The target is [ribosomal protein bS18]-alanine N-acetyltransferase from Desulfomicrobiaceae.

Target sequence: MGHRDSWRIVRLREDEAAAVAALEQMVFPSAWSADTYGRFLAQPSSWAAGAVVRELVGFVVGTVLGQEAEIVNLAVHPSWRRRGIGGALVQAALEAWGRSGVVRVMLEVREGNAAALGLYARCGFVPCGRRPRYYTDPVEDALVLIWGEAQQRCG

Starting minibinder sequence: MIRIRKLSNDTPYKFFVEVEAPNGETVRFIADYDPETDTYQVYVEGRRLKLSPEELLELLRELAEEQ

Computed backbone of the complex, before any changes:
């Protein structure tokens, strides 16, 4: 309970690329460089937010094109998991995107990632497709999830 | 100039693409390859396109030349 009250959601801009890359590197075996995040965050279609205590402890990045958006990556520092941070990040994205006219949001997730599947379901995402062998190391199918009033289908 | 980077290190199929025309304008999009159909799904200029590899190359050439 107290940890949830001690962190806050902030928008992330291009100058936060190094912090995003550093946190991603702690969470995933292969991460984008700070330079790559910088290029991503400089584009008008990019959108990012972070959860901050004293430092960045979680982030969500995505793209927004017209009335559609995609969550590209979501990460929470291992020591800060299961405190509602991931859900708060996703909800912040959905709220901001809804205000800007987005009506459909999509993402891919490993079919075996029960924690992420539960998180997205609680945020209103539903399964709409599957991509065989989409992930590597290990090889695994992706489930495609969709949020929004417009669609029960992928695409 | 065309730059292509993997969008995620967790999949070989999704790419961030930048195309800079000689006039300095840049078009950026995500290309998502489906090996089951040998097609790319591309979301560019507010439209979702499904392209063969040959069609994607032609799109890249057109964007690099028209700008």
């Amino acid at each position: 309970m107290g940890h949830r009250d001690s962190w806050r959601i902030v928008r992330l801009r291009e100058d936060e690329a190094a912090a995003v890359a550093a946190l991603e590197q702690m969470v995933f075996p292969s991460a984008w460089s700070a330079d790559t995040y910088g290029r991503f965050l400089a584009q008008p279609s990019s959108w990012a937010a972070g959860a901050v205590v004293r430092e960045l402890v979680g982030f969500v990045v995505g793209t927004v094109l017209g009335q559609e958006a995609e969550i590209v990556n979501l990460a929470v520092h291992p020591s800060w998991r299961r405190r509602g941070i991931g859900g708060a990040l996703v909800q912040a994205a959905l709220e901001a995107w809804g205000r800007s006219g987005v009506v459909r949001v999509m993402l891919e997730v490993r079919e075996g990632n029960a924690a992420a599947l539960g998180l997205y379901a609680r945020c209103g995402f539903v399964p709409c497709g599957r991509r065989p062998r989409y992930y590597t190391d290990p090889v695994e199918d992706a489930l495609v999830l969709i949020w929004g009033e417009a669609q029960q289908r992928c695409g | 100039m065309i730059r292509i980077r993997k969008l995620s290190n967790d999949t070989p199929y999704k790419f961030f693409v930048e195309v800079e025309a000689p006039n300095g304008e840049t078009v950026r999009f995500i290309a998502d390859y489906d090996p089951e159909t040998d097609t790319y799904q591309v979301y560019v200029e507010g439209r979702r396109l499904k392209l063969s590899p040959e069609e994607l190359l032609e799109l890249l050439r057109e964007l690099a030349e028209e700008q």

Every structure and every effect on binding described here is predicted by computation, not measured.

The first variant applies p.Glu18Asp and p.Ile30Leu to the starting binder, which serves as the reference until a variant outranks it. Glu18, on strand 2, forms a salt bridge with target Arg39, and Ile30, on strand 3, rests against target Thr63. The variant ranks lower. It cannot be placed reliably on the target, so its contacts are unknown, but even these conservative mutations alter reach and branching, which may spoil the fit.

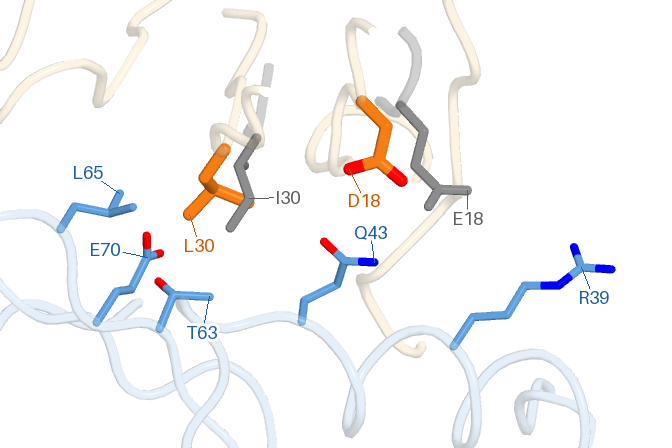
Close-up of p.Glu18Asp and p.Ile30Leu with target Arg39 and Thr63, showing old side chains in gray, new ones in orange and target residues in blue. These views use one predicted model apiece and draw its polar contacts as dashes; the description keeps to bonds found in a majority of the models.

The mutations p.Thr11Ser and p.Phe16Leu come next. Loop residue Thr11 touches target Tyr134 and hydrogen-bonds to its backbone, while Phe16, on strand 2, lies against target Gln43. The modelled interaction gets weaker, and no dependable pose emerges. Both side chains shrink, so reduced packing at either site is a possible cause.

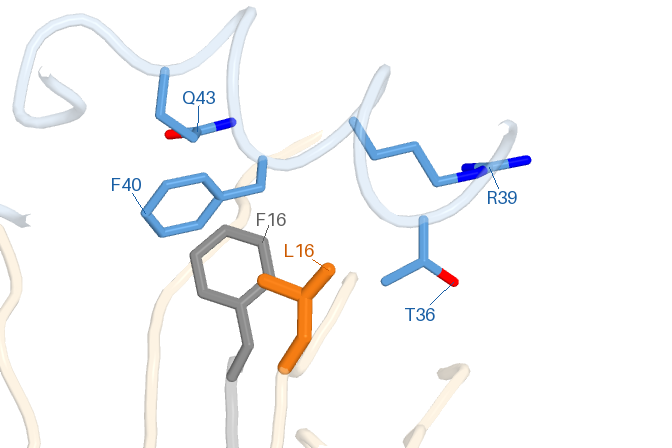
The p.Phe16Leu site with target Thr36, Arg39, Phe40 and Gln43.

Another variant combines p.Tyr13His with p.Asp32Glu. The binder's loop places Tyr13 against target Tyr134, and Asp32, on strand 3, pairs with target Arg131 close to the like-charged target Glu108. This combination is predicted to diminish binding greatly. With the pose uncertain, the reasons are conjecture: histidine offers less aromatic surface, and a longer acid could approach Glu108 too closely.

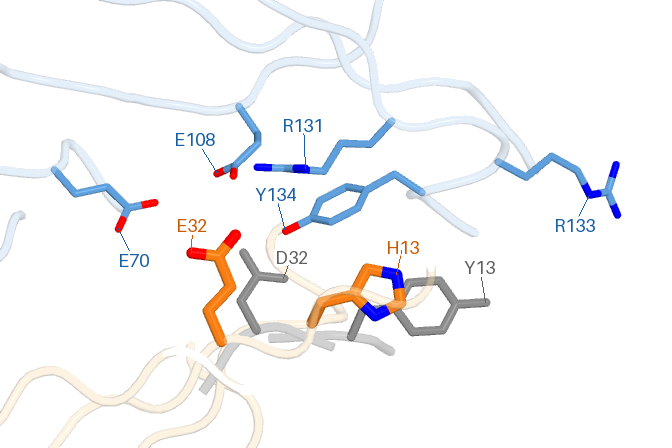
Mutations p.Tyr13His and p.Asp32Glu beside target Glu108, Arg131 and Tyr134.

Both p.Leu7Asn and p.Asp10Arg fall in the loop following strand 1. Leu7 contacts target Trp32 and Val72 and hydrogen-bonds to Trp32 through its backbone. Asp10 forms a salt bridge with target Arg110, touches target Tyr135 and shares a backbone hydrogen bond with target Thr136. The modelled interface deteriorates sharply, leaving no trustworthy arrangement. A polar amide may suit the nonpolar patch poorly, and Arg110 may repel the new arginine.

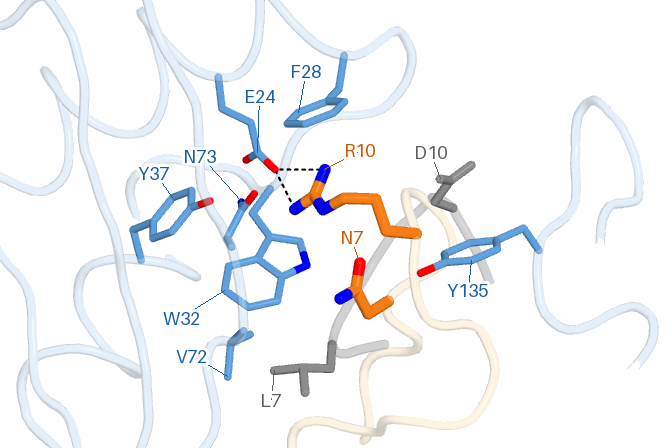
Mutations p.Leu7Asn and p.Asp10Arg among target Phe28, Trp32, Val72 and Tyr135.

With p.Asp10Glu and p.Glu18Gln, the acid paired with target Arg110 lengthens and the acid paired with target Arg39 becomes an amide. The variant ranks below the reference, and its position on the target is unresolved. Altered geometry in the loop or lost charge on the strand could each be responsible.

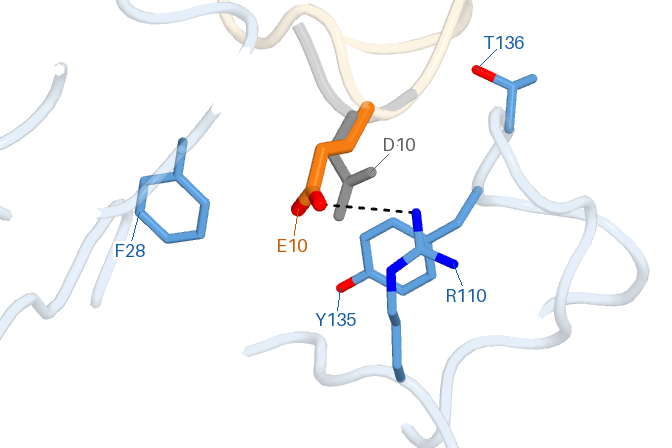
The p.Asp10Glu site with target Arg110, Tyr135 and Thr136.

The mutations p.Phe16Leu and p.Asp32Glu now appear together, changing the ring beside target Gln43 and the acid paired with target Arg131. The modelled interaction gets much weaker, again without a reliable pose. Each mutation has now accompanied a decline with different partners, which casts suspicion on both without isolating either.

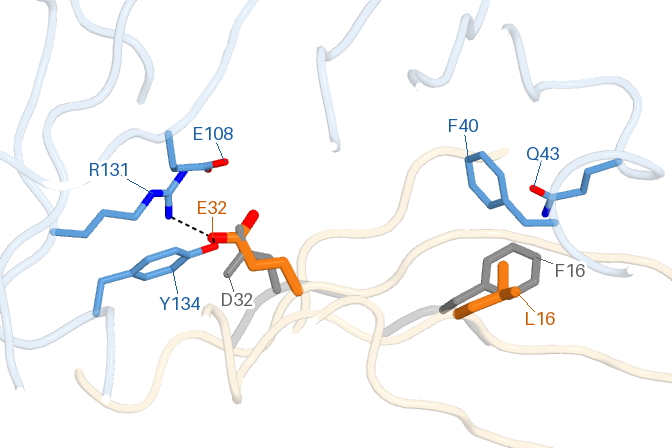
Mutations p.Phe16Leu and p.Asp32Glu near target Phe40, Gln43, Glu108 and Arg131.

Back in the binder's loop, p.Ser8Tyr replaces a serine with no consistent target contact, and p.Pro12Ala replaces a proline resting on target Thr136. The pair is predicted to diminish binding. New contacts cannot be assigned, though tyrosine may be too bulky here, or alanine may leave the loop looser while offering little contact in return.

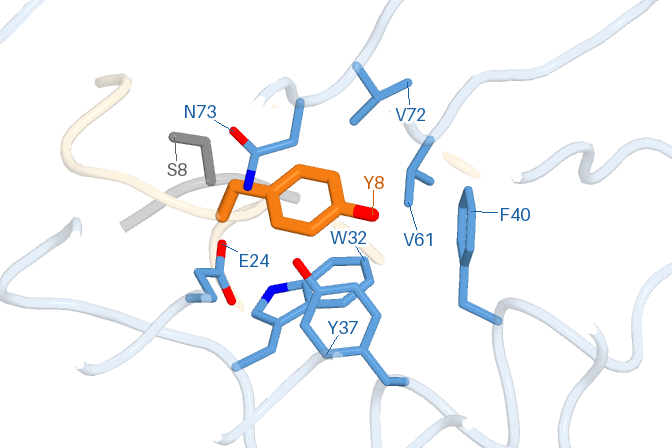
The p.Ser8Tyr site amid target Glu24, Trp32, Tyr37, Val72 and Asn73.

The next variant carries p.Lys14Val and p.Tyr43His. Lys14, on strand 2, forms salt bridges with target Glu70 and Glu108 while lying near target Arg131, and Tyr43, on strand 4, leans on target Leu65. It ranks far lower, with no well-defined pose. Valine cannot pair with either acid, a plausible cost, although the smaller, more polar ring at position 43 may also contribute.

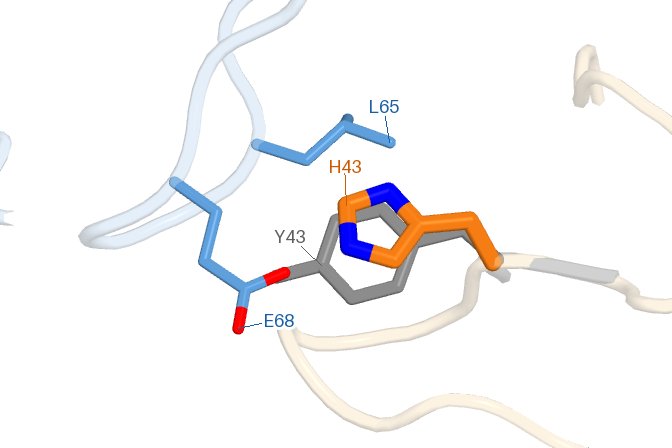
Mutation p.Tyr43His near target Leu65 and Glu68, with the variant superimposed on the reference pose.

In p.Tyr13Ile with p.Asp32Tyr, the ring against target Tyr134 becomes a branched aliphatic group, and the partner of target Arg131 becomes aromatic. The modelled interface deteriorates severely. No credible pose shows why, but the loss of either aromatic packing or charge pairing would be consistent with the result.

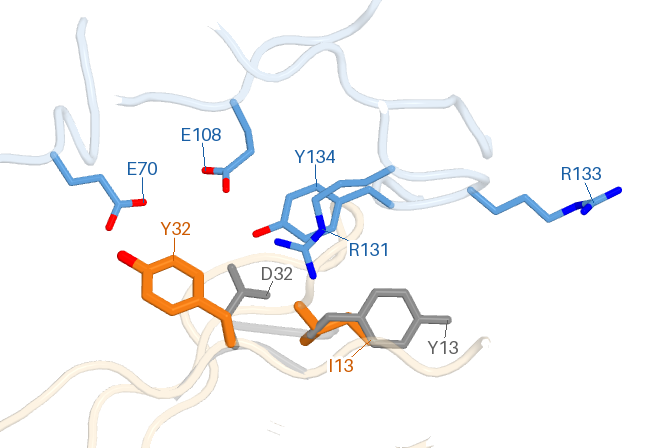
Mutations p.Tyr13Ile and p.Asp32Tyr, overlaid on the reference pose, with target Glu108, Arg131 and Tyr134.

The pair p.Glu18Tyr and p.Asp32Arg exchanges the acids that form salt bridges with target Arg39 and Arg131. The modelled interaction gets weaker, and the placement is uncertain. Lost charge pairing may contribute, yet the decline is milder than in the variants that keep the charge through p.Asp32Glu, so charge at position 32 cannot alone explain these outcomes.

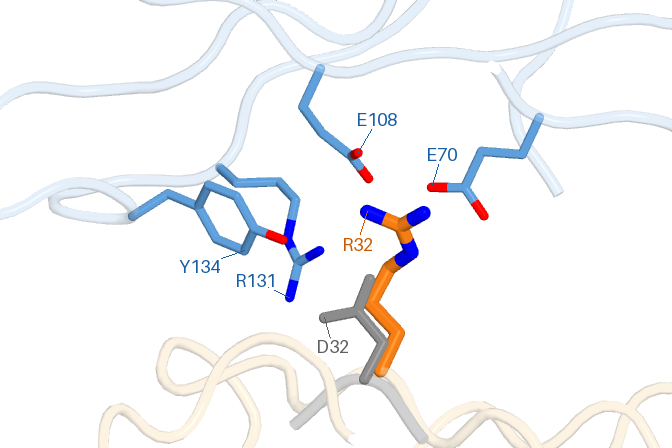
Mutation p.Asp32Arg, laid onto the reference pose, with target Glu70, Glu108 and Arg131.

Next, p.Arg5Trp is paired with p.Ser8Pro. Arg5, on strand 1, hydrogen-bonds to target Thr36 and sits near the like-charged target Arg39, while Ser8 has no regular partner. The variant is predicted to boost binding greatly and becomes the reference. Trp5 keeps the hydrogen bond and packs against both Thr36 and Arg39, and Pro8 nestles against target Glu24, Ala31 and Trp32. Binder Phe16 also reaches Arg39, while binder Asp10 trades packing with target Tyr135 for added hydrogen bonds to target Ser30 and Thr136. Relieved repulsion, broader packing and a stiffer loop probably help, but the mutations' shares cannot be separated.

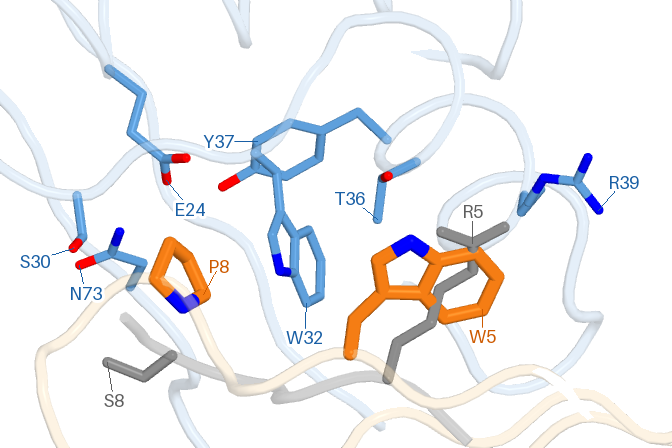
Mutations p.Arg5Trp and p.Ser8Pro with target Glu24, Trp32, Thr36 and Arg39.

On this background, p.Thr11Ser and p.Pro12Arg alter the loop residues that lie against target Tyr134 and Thr136, respectively. The modelled interface improves, and both are carried forward. Ser11 still touches and hydrogen-bonds to Tyr134. Arg12 lies along Tyr134 and Thr136, bonds backbone to backbone with Tyr134, and hydrogen-bonds to the backbone of target Arg133. These bonds plausibly outweigh the closeness of the two positive charges. Serine at position 11, earlier part of a lower-ranked pair, is evidently acceptable in this setting.

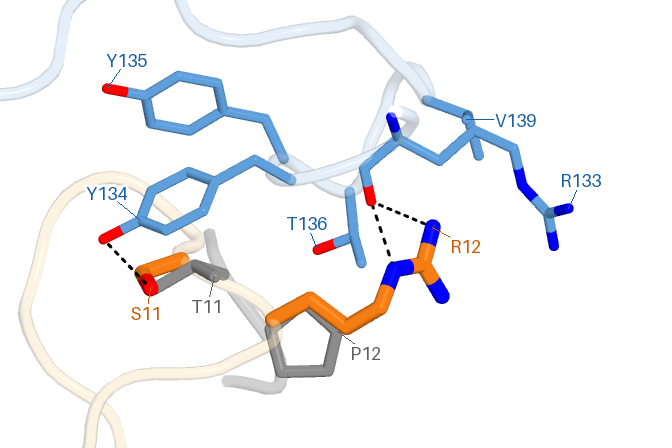
Mutations p.Thr11Ser and p.Pro12Arg alongside target Arg133, Tyr134 and Thr136.

The following variant introduces p.Pro8Val and p.Tyr43Leu. Pro8 contacts target Glu24, Ala31 and Trp32, while Tyr43 touches target Leu65 and, in this reference, hydrogen-bonds to the backbone of target Gly66. The variant ranks much lower. Val8 meets target Glu24, Trp32, Val72 and Asn73, and Leu43 retains only Leu65. The salt bridge from binder Asp10 to target Arg110 also disappears. Since valine still finds packing partners, the cost may lie in losing proline's rigidity or tyrosine's ring.

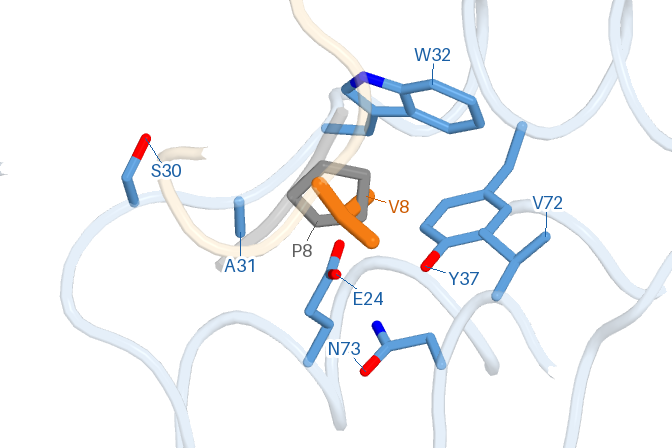
The p.Pro8Val site with target Glu24, Ala31, Trp32, Val72 and Asn73.

The mutations p.Leu7Arg and p.Arg28Ile replace the leucine against target Trp32 and a strand 3 arginine that lies against target Gln43 and the like-charged target Arg39. Together they are predicted to diminish binding substantially. Arg7 forms a salt bridge with target Glu70 and touches target Val72, while Ile28 keeps only Gln43. Binder Trp5 and Phe16 shift their packing, Trp5 loses its hydrogen bond to target Thr36, and binder Asp10 parts from target Arg110. The new salt bridge may not repay placing a charge in a partly nonpolar site, or the shorter residue 28 may be at fault.

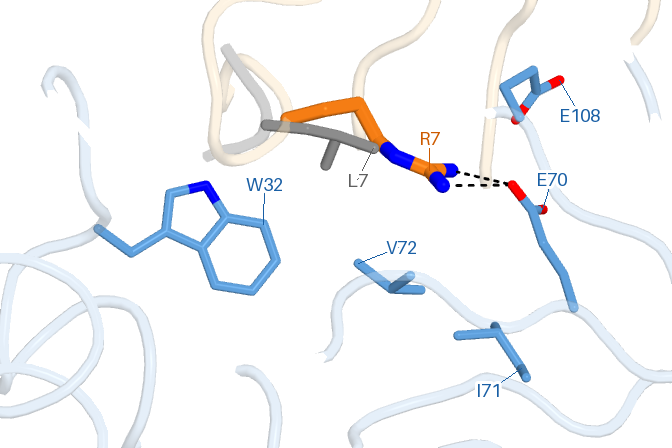
The p.Leu7Arg site with target Trp32, Glu70 and Val72.

In p.Arg28Leu with p.Tyr43Met, nonpolar side chains replace the arginine along target Arg39 and Gln43 and the tyrosine at target Leu65 and Gly66. The modelled interaction gets far weaker. Leu28 touches only Gln43, and Met43 only Leu65. Binder Phe16 and Glu18 both stop packing against Arg39, and Phe16 also leaves target Thr36. This suggests that Arg28 helps organize the contacts around Arg39 despite their like charges, although the tyrosine's loss may matter too.

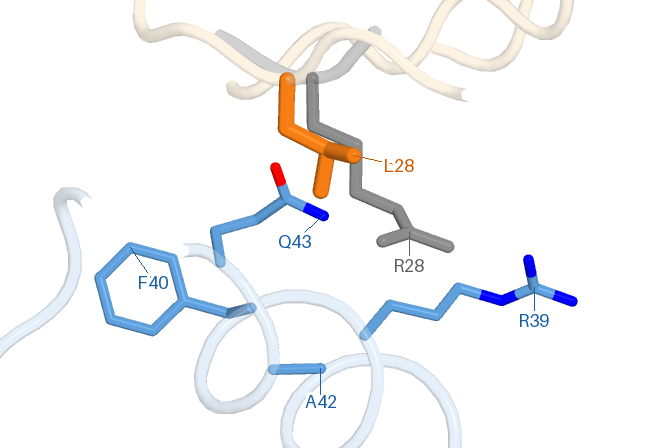
The p.Arg28Leu site beside target Arg39, Phe40, Ala42 and Gln43.

Another loop variant joins p.Leu7Trp to p.Asn9His. Leu7 rests on target Trp32, and Asn9 only grazes target Ser30, Val72, Asn73 and Tyr135. The modelled interaction gets stronger, making this the reference. Trp7 packs against target Trp32, Phe40 and Val72 and hydrogen-bonds to target Glu70. His9 contacts target Phe28 and Tyr135 and hydrogen-bonds to Asn73, while binder Pro8 shifts from target Glu24 to Val72. Rings bearing a polar nitrogen seem to suit this mixed surface, since they supply both packing and hydrogen bonds. The binder's Asp10 salt bridge to target Arg110 and Tyr43 hydrogen bond to target Gly66 are lost here too, so those losses alone are unlikely to explain the earlier declines.

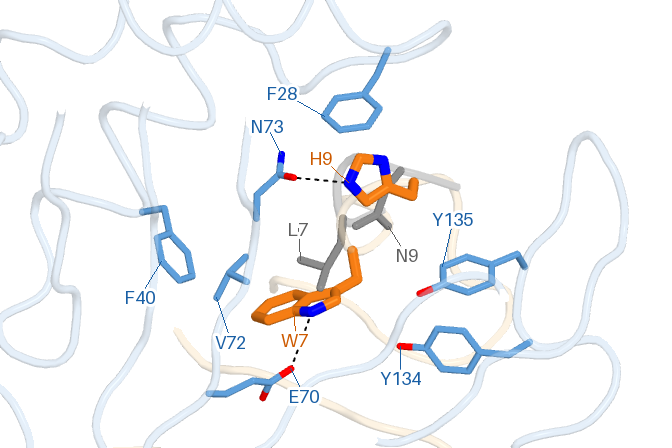
Mutations p.Leu7Trp and p.Asn9His among target Phe28, Phe40, Glu70, Val72, Asn73 and Tyr135.

The pair p.Ile30Gln and p.Gly46Ile changes residues that, in this reference, merely brush target Thr63 and Leu65, respectively. The variant ranks far lower and has no reliable pose. Such faint contacts do not explain the result. The binder's own fold may suffer, since isoleucine favors strands and glycine permits loop conformations that branched residues resist.

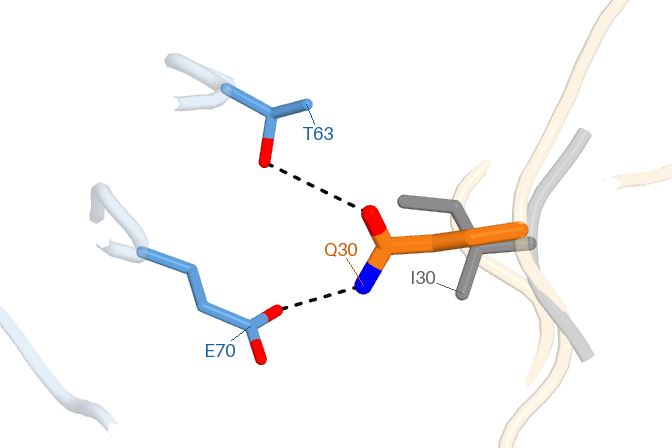
The p.Ile30Gln site with target Thr63 and Glu70.

With p.Glu18Gln and p.Asp32Ala, neutral residues replace the acids paired with target Arg39 and Arg131. The modelled interface deteriorates. Gln18 still touches and hydrogen-bonds to Arg39, but Ala32 makes no lasting contact. Binder Tyr33 loses its backbone hydrogen bond to Arg131, and binder Arg3 its packing against Arg39. Binder His9 leaves target Tyr135 and gains hydrogen bonds to target Glu24 and Ser30, apparently too little to make up for the missing salt bridges.

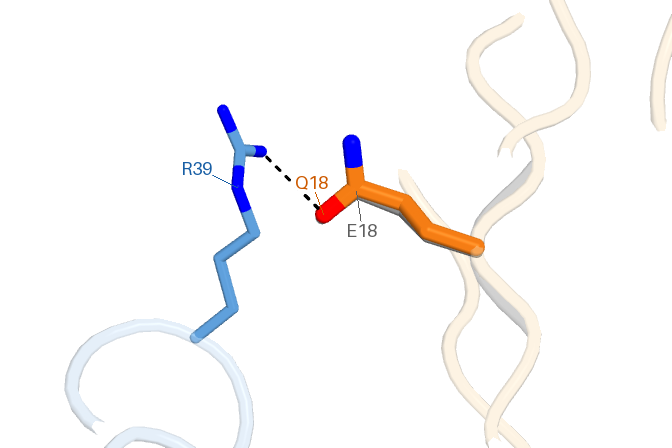
The p.Glu18Gln site next to target Arg39.

The mutations p.Phe16Ile and p.Tyr33Arg replace two aromatic residues. Phe16 by now contacts target Trp32, Thr36, Arg39, Phe40 and Gln43, while Tyr33 hydrogen-bonds through its backbone to target Arg131. The pair is predicted to diminish binding sharply. Arg33 preserves the backbone bond, but Ile16 reaches only Phe40. Binder Trp7 loses its packing against Trp32 and Phe40, and touches target Glu70 without hydrogen-bonding to it. The phenyl ring probably both fills this site and supports Trp7, although an effect of Arg33 cannot be excluded.

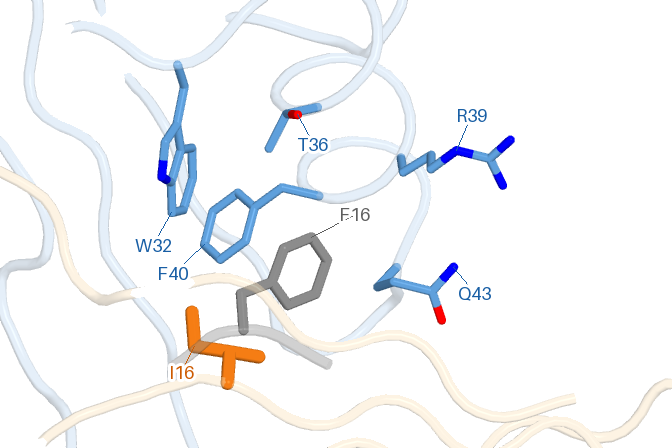
The p.Phe16Ile site with target Trp32, Thr36, Arg39, Phe40 and Gln43.

The best design overall carries p.Arg5Trp, p.Leu7Trp, p.Ser8Pro, p.Asn9His, p.Thr11Ser and p.Pro12Arg. It ranks far higher than the starting binder, and its interface is predicted with confidence.

Final sequence: MIRIWKWPHDSRYKFFVEVEAPNGETVRFIADYDPETDTYQVYVEGRRLKLSPEELLELLRELAEEQ

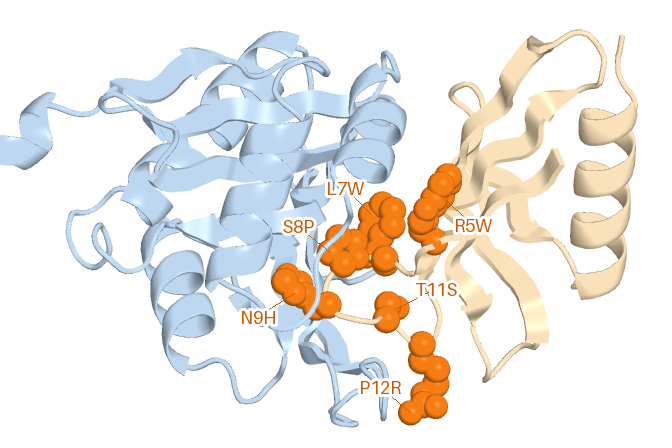
The whole final complex, with the target in pale blue, the binder in pale orange and side chains that differ from the start as orange spheres.

The predictions favor a binder that covers target Trp32, Thr36, Arg39, Phe40 and Val72 with large aromatic side chains, here Trp5, Trp7 and Phe16, with the tryptophans adding hydrogen bonds to target Thr36 and Glu70. In the binder's loop, they favor a compact, rigid proline at position 8, a hydrogen-bonding ring at position 9, and residues such as Asp10, Ser11 and Arg12 that hydrogen-bond along the target loop from Arg133 to Thr136, with binder Tyr13 packed alongside. Complementary charges surround these contacts: binder Lys14 meets target Glu70 and Glu108, and binder Glu18, Asp32 and the unmutated Arg48 meet target Arg39, Arg131 and Glu68, respectively.

The predictions disfavor variants that shrink the aromatic residues at binder positions 13, 16 and 43, put asparagine or arginine at position 7, or replace Lys14 or Arg28 with an aliphatic residue. The same holds for those that resize, neutralize or reverse the binder's interface acids, or alter its Ile30 and Gly46 despite their slight contact. Because every variant changes two residues, these preferences are firmest for the combinations tried and remain inferences for any single position.